The binder covered a patch of a putative thioredoxin from Mycoplasmatota where exposed aromatic side chains lay among charged ones, much of it formed by loops and a strand. The binder was a helical miniprotein of 94 residues. All structures and binding effects described here came from model predictions, not from experiments.

Target sequence: MKKLKWIDAQKEIETGVVYLEFSVDWCGDCKMQKFVNDQITEHYADNEKIKLIQVDAEEAELFRKKGTRFEVLFVPTHIVMKDGEILFKRFDYTPKEILVEQIDKALAL

Starting binder: VLKKLKLMKRRYYNFKTDLKLLVYENEEEFERMAEEDEDAKRLLRIFNARKGFDFEKFARLFKRIYPKVLRRMRKYFERNPELLREFNEFLKLF

A model of the two together, with the target as the first chain:
Amino acid sequence: MKKLKWIDAQKEIETGVVYLEFSVDWCGDCKMQKFVNDQITEHYADNEKIKLIQVDAEEAELFRKKGTRFEVLFVPTHIVMKDGEILFKRFDYTPKEILVEQIDKALAL
Amino acid sequence: VLKKLKLMKRRYYNFKTDLKLLVYENEEEFERMAEEDEDAKRLLRIFNARKGFDFEKFARLFKRIYPKVLRRMRKYFERNPELLREFNEFLKLF
């Protein structure tokens, strides 16, 4: 899973299947999510069709910005995309099983 | 026992998100409550803080104003009975 600056992530999220996570360093749920993120990274290690991207929501100036594309109200925010289209979004701690289900669903489209 | 604990943990995390979403989606109503209720005012201060969100303090304040929330938002909970059951169950922890 790559931690990218927002300007670099913006180049990557418009094509292919993307798992995009917004987080911040001071977030307790984000610390718990790190274990799941490591498991997801290992799960997709040999899959070149999925991009796994983490962005700091405060660096991106997206945290709690109403009416924006991703509307990152709480952290972590999990987004699964294909070719720039948001297919799945969930707030707060999310177990591996839910994320893998949604990523695999996107890969099968 | 272990399976039941995993289900309760998952339901607890859902409760945390649903409580925050209730306040987010109904911020105007909570602002009206805050005009006359100090606990509602403190709840909104914690909710709108950019840093150091203390969910336990947030939930304890919500529990104290919960009877007022139920009265003022009666139609909302009539349309969302699952939230009512969820909140009644999990607010007991605080």
């Amino acid at each position: 899973m790559k931690k990218l600056k927002w300007i670099d992530a913006q180049k990557e999220i418009e094509t292919g299947v993307v798992y995009l996570e917004f987080s911040v360093d001071w977030c307790g749920d984000c610390k718990m999510q790190k274990f799941v993120n490591d498991q997801i990274t290992e799960h997709y290690a040999d899959n070149e069709k999925i991009k796994l991207i983490q962005v700091d929501a405060e660096e991106a100036e997206l945290f709690r910005k109403k009416g924006t594309r991703f509307e990152v109200l709480f952290v972590p925010t999990h987004i699964v995309m294909k070719d720039g289209e948001i297919l799945f979004k969930r707030f707060d701690y999310t177990p591996k099983e839910i994320l893998v289900e949604q990523i695999d669903k996107a890969l099968a489209l | 026992v272990l399976k039941k604990l995993k289900l309760m943990k998952r339901r607890y995390y859902n409760f945390k998100t649903d409580l925050k979403l209730l306040v987010y989606e109904n911020e105007e109503e909570f602002e009206r409550m805050a005009e006359e209720d100090e606990d509602a005012k403190r709840l909104l201060r914690i909710f709108n803080a950019r840093k150091g969100f203390d969910f336990e303090k947030f939930a304890r304040l919500f529990k104290r104003i919960y009877p007022k929330v139920l009265r003022r938002m009666r139609k909302y909970f009539e349309r969302n009975p699952e939230l009512l059951r969820e909140f009644n169950e999990f607010l007991k922890l605080f």

The binder's first helix supplied most of the starting contacts, running from the target's Tyr93 past Asp92 and Phe91 to Phe74 and Leu73. The binder's third helix reached the target's Arg64, and Glu27 in its second helix formed a salt bridge with the target's Lys66. Each variant was compared with the reference, the best design up to that point.

The first variant combined Y24I and F47D. Tyr24, in the first helix, had packed against the target's Lys66 and Leu73 and hydrogen-bonded to Glu71. Phe47, in the third, had rested on the target's Phe74 and made a backbone hydrogen bond to Arg64. Predicted affinity was lower, and the binder could not be placed reliably. A carboxylate may have been a poor neighbor for the Phe74 ring, though either substitution could have been responsible.

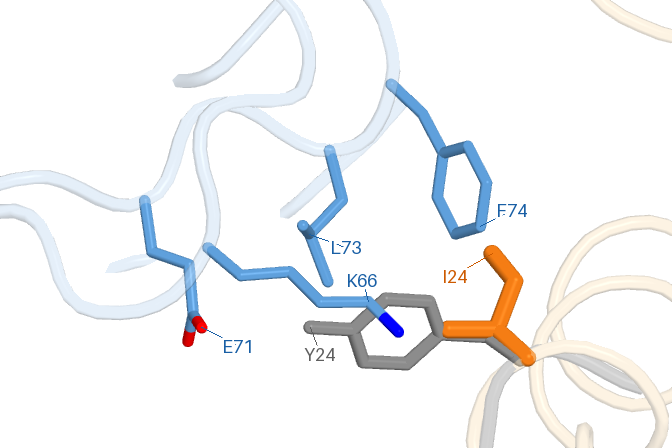
Y24I near the target's Lys66, Glu71, Leu73 and Phe74, with the old side chain gray, the new one orange and target residues blue. These views use one predicted model apiece and draw its polar contacts as dashes; the discussion ignores those that don't recur across predictions.

K20T and L21M altered adjacent first-helix residues that both touched the target's Phe74. Lys20 also formed a salt bridge with Asp92, and Leu21 reached Phe91. The pair was predicted to destabilize the complex, leaving the binding mode uncertain. Threonine is short and uncharged, so it probably could replace neither lysine's packing nor its ion pair.

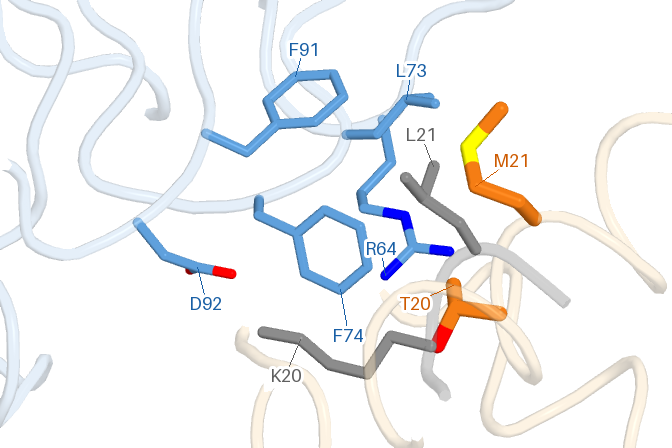
K20T and L21M beside the target's Phe74, Phe91 and Asp92.

Earlier in that helix, K9M replaced a lysine with no consistent target contact, and Y13L a tyrosine lying against the target's Met32 and Tyr93. The modelled interface improved greatly, and this variant became the reference. Leu13 packed on the target's Tyr93 and Pro95, while Met9 made no lasting contact and the binder's Tyr24 lost its bond to Glu71. Compact leucine may have fitted between the two rings better than tyrosine, although its effect was not tested alone.

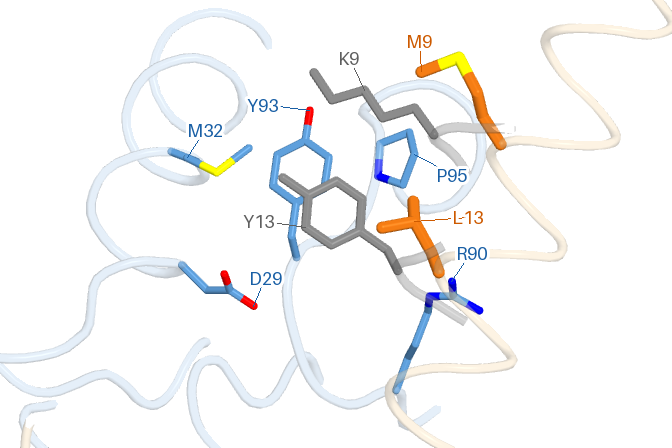
Y13L and K9M with the target's Met32, Tyr93 and Pro95.

L21E put a charge where leucine had touched the target's Phe74 and Phe91, and F47Y added a hydroxyl to the ring resting on Phe74. The modelled interaction got much weaker. Tyr47 preserved the old contacts, whereas Glu21 kept only Phe91. The likelier cost was holding a carboxylate, which prefers water, against an aromatic surface.

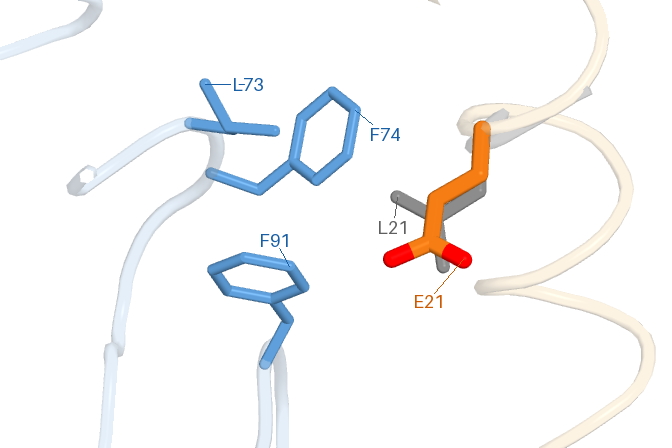
L21E beside the target's Leu73, Phe74 and Phe91.

Next, F47L shrank the side chain on the target's Phe74, and R50G removed a loop side chain that lay on the target's Trp26. Predicted affinity fell steeply, with no dependable pose. Glycine offers nothing to cover a tryptophan and makes a loop more flexible, either of which could have contributed.

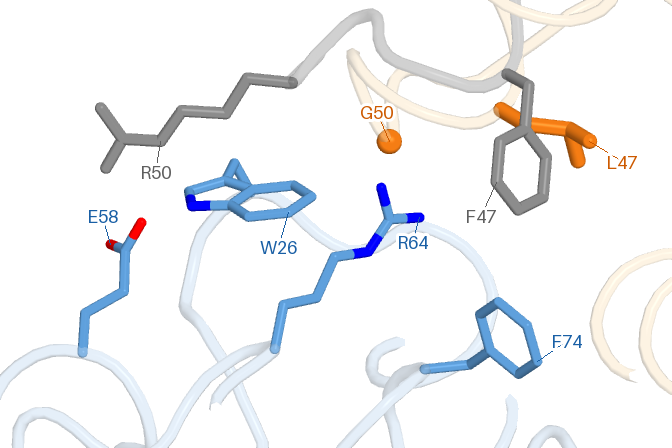
F47L and R50G near the target's Trp26, Glu58, Arg64 and Phe74.

T17K was paired with R50H. In the reference, Thr17 of the first helix packed on the target's Phe91 and hydrogen-bonded to Asp92, while Arg50 covered Trp26. These substitutions were expected to reduce affinity severely, and the model found no convincing arrangement. Lysine may have been too long for threonine's place, and would have brought positive charge near the target's Arg90.

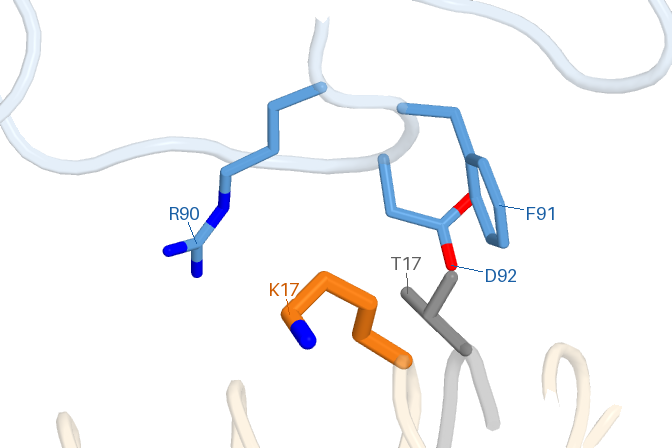
T17K with the target's Arg90, Phe91 and Asp92.

R10D reversed the charge of a first-helix residue touching the target's Ile98, and F47M replaced the ring on Phe74. Predicted affinity was essentially unchanged, so the reference stayed. Asp10 lost hold of Ile98, Met47 kept only the backbone bond to Arg64, and the binder's Asn14 lost its hydrogen bond to the target's Arg90. The binder's Tyr24 gained packing on Arg64 and Phe74, perhaps compensating.

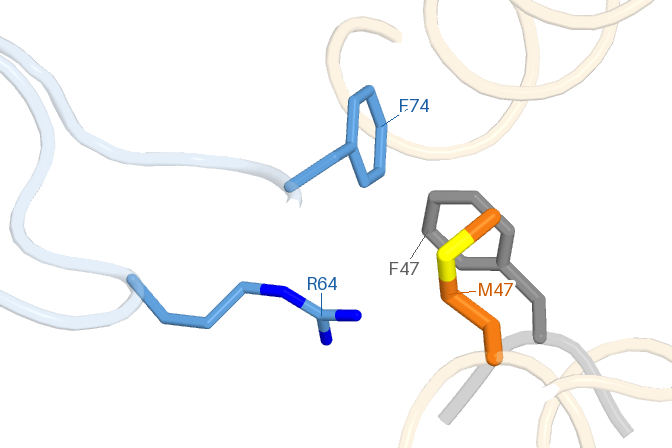
F47M next to the target's Arg64 and Phe74.

With T17N and R50N, asparagine replaced both the threonine at the target's Phe91 and Asp92 and the arginine on Trp26. The modelled interface deteriorated sharply. Asn17 turned to Arg90 and the Phe91 backbone, and Asn50 hydrogen-bonded to Arg64. Further hydrogen bonds appeared, but the binder's Leu21 came away from Phe74. The new polar contacts apparently did not repay the loss of the original ones.

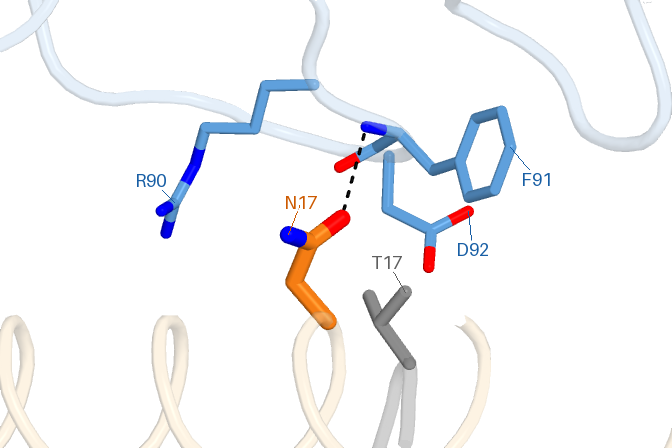
T17N among the target's Arg90, Phe91 and Asp92.

Y24Q, F47Y and R50F together changed the residues lying on the target's Lys66 and Leu73, on Phe74, and on Trp26, respectively. They were predicted to destabilize the complex strongly. With no trustworthy pose to inspect, the cause remained unclear, but supplying an aromatic partner for Trp26 was not sufficient in this combination.

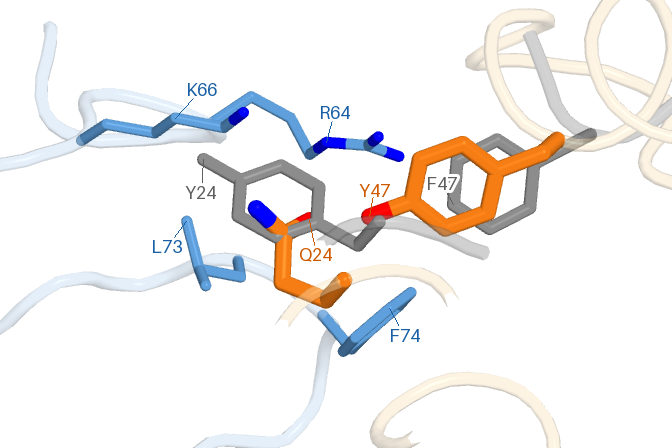
Y24Q and F47Y near the target's Arg64, Lys66, Leu73 and Phe74.

T17R and L21Y enlarged two residues that shared the target's Phe91, with Thr17 also bonded to Asp92 and Leu21 also touching Phe74. Predicted affinity was far lower. Arg17 sat against the like-charged Arg90 of the target, Tyr21 retained only Phe91, and the binder shifted, losing contacts with Pro95 and Ile98. Repulsion and crowding plausibly displaced the helix.

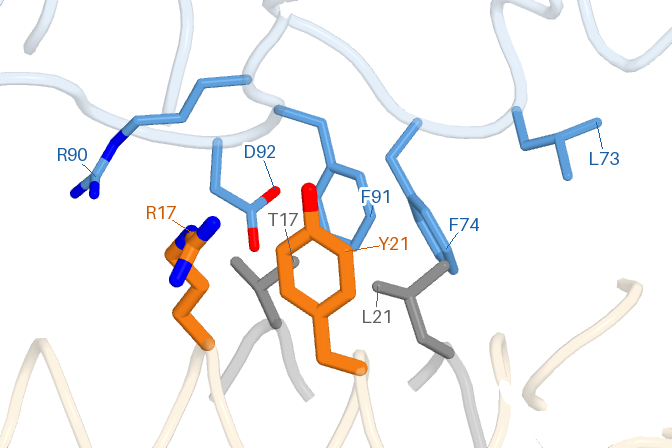
T17R and L21Y facing the target's Phe74, Arg90, Phe91 and Asp92.

L13V shortened the leucine on the target's Tyr93 and Pro95, while Y24H replaced the tyrosine on Lys66 and Leu73. The modelled interaction weakened greatly, and the binder's position became uncertain. Valine may have lacked leucine's reach, and polar histidine may have covered Leu73 poorly.

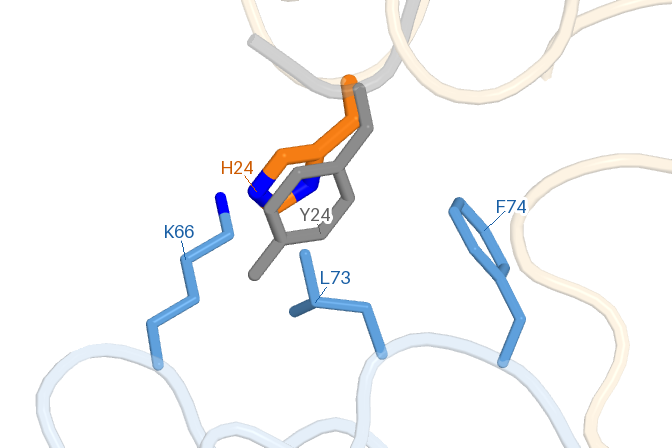
Y24H beside the target's Lys66, Leu73 and Phe74.

Another variant carried R10S, K20Y and L21P, at residues that had contacted the target's Ile98, its Phe74 and Asp92, and its Phe74 and Phe91, respectively. A large loss of affinity was predicted, and no reliable complex emerged. Proline cannot donate a backbone hydrogen bond and probably distorted the main binding helix, while tyrosine could not maintain the salt bridge.

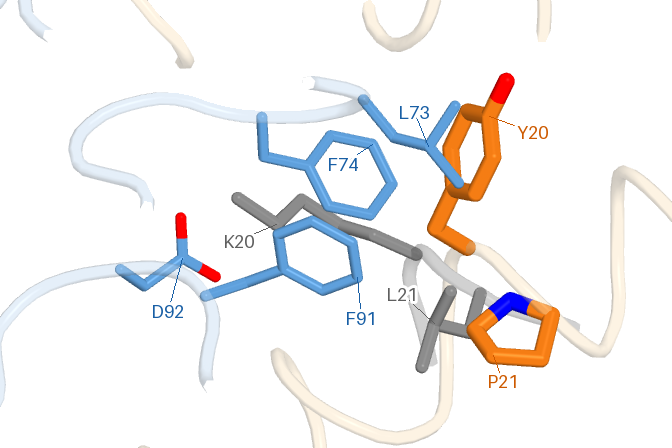
K20Y and L21P with the target's Leu73, Phe74, Phe91 and Asp92.

N48D changed a third-helix residue that only grazed the target's Arg64, and R50L changed the arginine on Trp26. The modelled interface deteriorated badly. Asp48 formed no steady contact despite the nearby positive charge, and Leu50 merely brushed Trp26. Arginine's long, flat-ended cation can lie across an indole ring in a way leucine cannot, which may explain part of the loss.

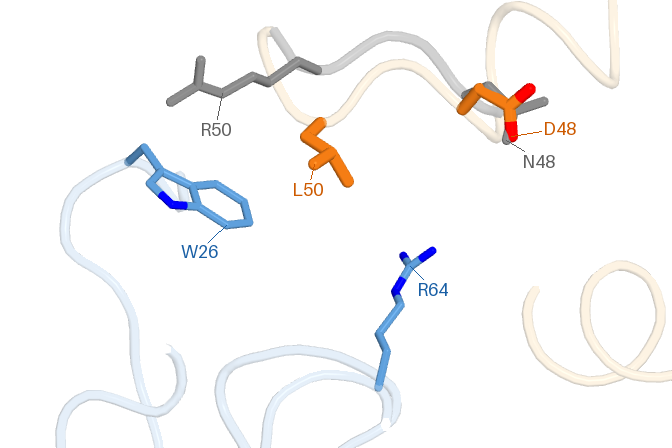
R50L and N48D near the target's Trp26 and Arg64.

R10Q and K51S removed positive charges from a helix residue on the target's Ile98 and a loop residue on Trp26. Predicted affinity hardly moved, and neither was kept. Gln10 still packed on Ile98, Ser51 scarcely reached Trp26, and the binder's Leu21 lost contact with Phe91. Neither charge appeared essential.

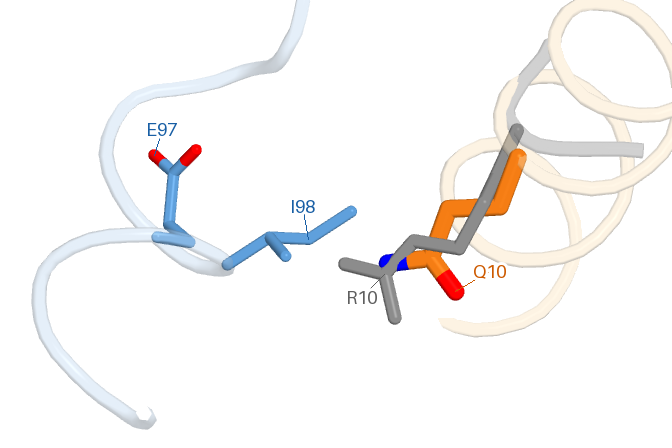
R10Q beside the target's Glu97 and Ile98.

N14D, Y24V and F47L came together. Asn14, in the first helix, had hydrogen-bonded to the target's Arg90, Tyr24 had lain on Lys66 and Leu73, and Phe47 had touched Phe74 and Arg64. The set was predicted to stabilize the complex and was carried forward. Asp14 formed a salt bridge with Arg90, and Val24 packed on Leu73 and Phe74 with a backbone hydrogen bond to Lys66. Leu47 kept the backbone bond to Arg64, which the binder's Asn48 now also engaged, although Leu21 left Phe91.

Charge pairing and a closer fit may both have helped. Leu47 was tolerated here, which cast suspicion on R50G in the earlier pairing, though the surrounding residues differed.

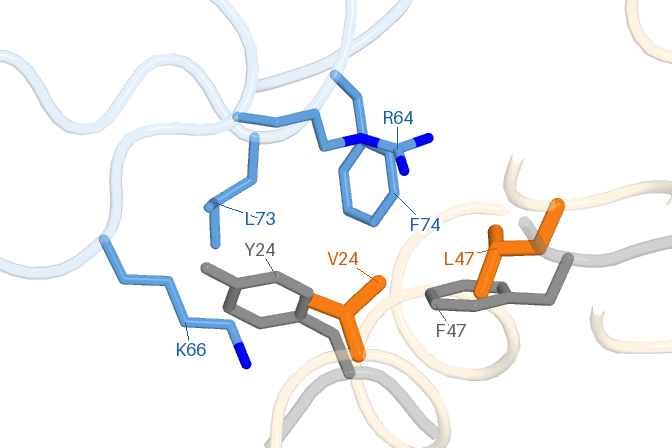
Y24V and F47L with the target's Arg64, Lys66, Leu73 and Phe74.

Near the start of the first helix, K6W replaced a lysine that just reached the target's Glu97, and M9F a methionine without a steady partner. The modelled interaction got stronger, making this the new reference. Trp6 packed on the target's Pro95 and Glu97, while Phe9 lightly touched Tyr93 and Pro95. The rings probably extended the nonpolar contact around Leu13 of the binder.

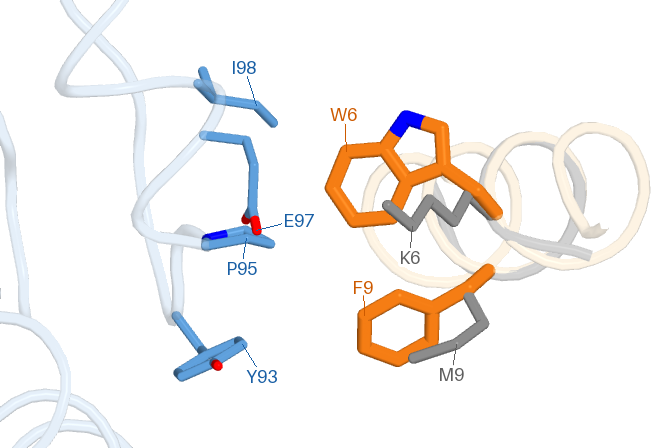
K6W and M9F near the target's Tyr93, Pro95, Glu97 and Ile98.

K20M and L21M revisited the neighbors on the target's Phe74, including the lysine paired with Asp92. They were expected to reduce affinity substantially. Met20 touched both residues but lacked the charge, and Met21 moved to Leu73 and Phe91. The binder's Thr17 lost its bond to Asp92 and Leu13 left Tyr93. New salt bridges, from the binder's Lys16 to Asp92 and Arg10 to Glu101, apparently could not offset this rearrangement.

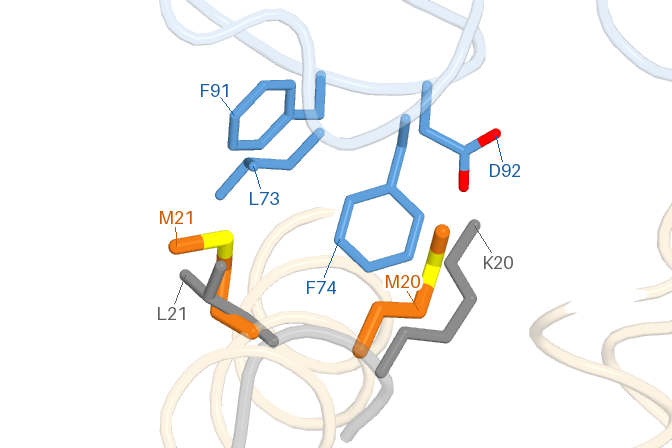
L21M and K20M against the target's Leu73, Phe74, Phe91 and Asp92.

W6R replaced the tryptophan on the target's Pro95 and Glu97, and R50W an arginine that by now both covered Trp26 and formed a salt bridge with Glu58. Predicted affinity was lower. Arg6 found no stable partner. Trp50 packed on the target's Trp26 and Phe63 but gave up Glu58, and the binder's Gly52 lost its backbone hydrogen bond with Trp26. Losses at either site could account for the decline.

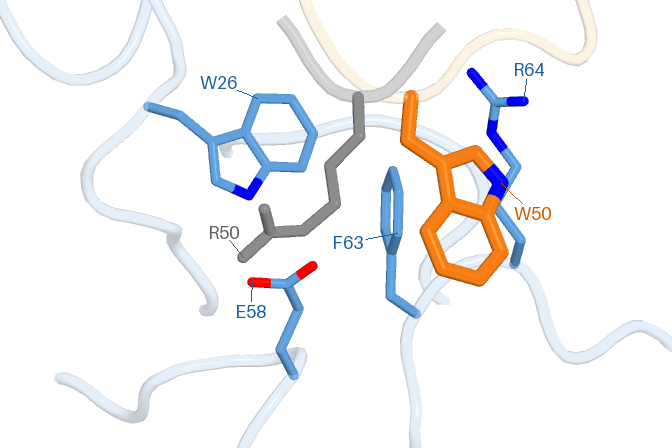
R50W among the target's Trp26, Glu58, Phe63 and Arg64.

The best design overall was the variant that introduced Trp6 and Phe9. It differed from the start by K6W, K9F, Y13L, N14D, Y24V and F47L, with a confidently modelled interface and far higher predicted affinity.

Final binder: VLKKLWLMFRRYLDFKTDLKLLVVENEEEFERMAEEDEDAKRLLRILNARKGFDFEKFARLFKRIYPKVLRRMRKYFERNPELLREFNEFLKLF

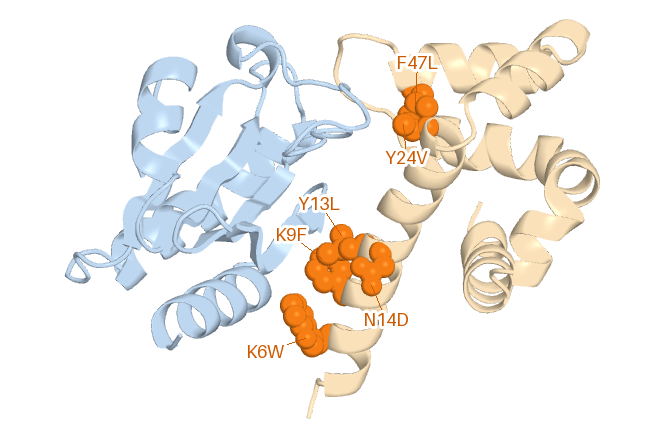
The final complex, with the target pale blue, the binder pale orange and side chains differing from the start as orange spheres.

Against this target, the predictions favored an intact first helix with nonpolar side chains matched to the available space. Large rings at binder positions 6 and 9 and leucine at 13 suited the area around the target's Tyr93 and Pro95, while Leu21 and a compact Val24 suited Phe74 and Leu73. The favored polar residues were an acid at 14 facing the target's Arg90, a small hydrogen-bonding threonine at 17 for Asp92, and lysine at 20, able both to pack on Phe74 and to pair with Asp92. In the binder's loop, Arg50 served the target's Trp26 and Glu58 at once.

Binder positions 10 and 51 were more forgiving, and 47 accepted methionine or leucine while its backbone held the target's Arg64. The predictions argued against positive charge at 17, charge or proline at 21, and replacing Lys20 or Arg50. Because substitutions were always tested in groups, these preferences remained inferences about individual positions.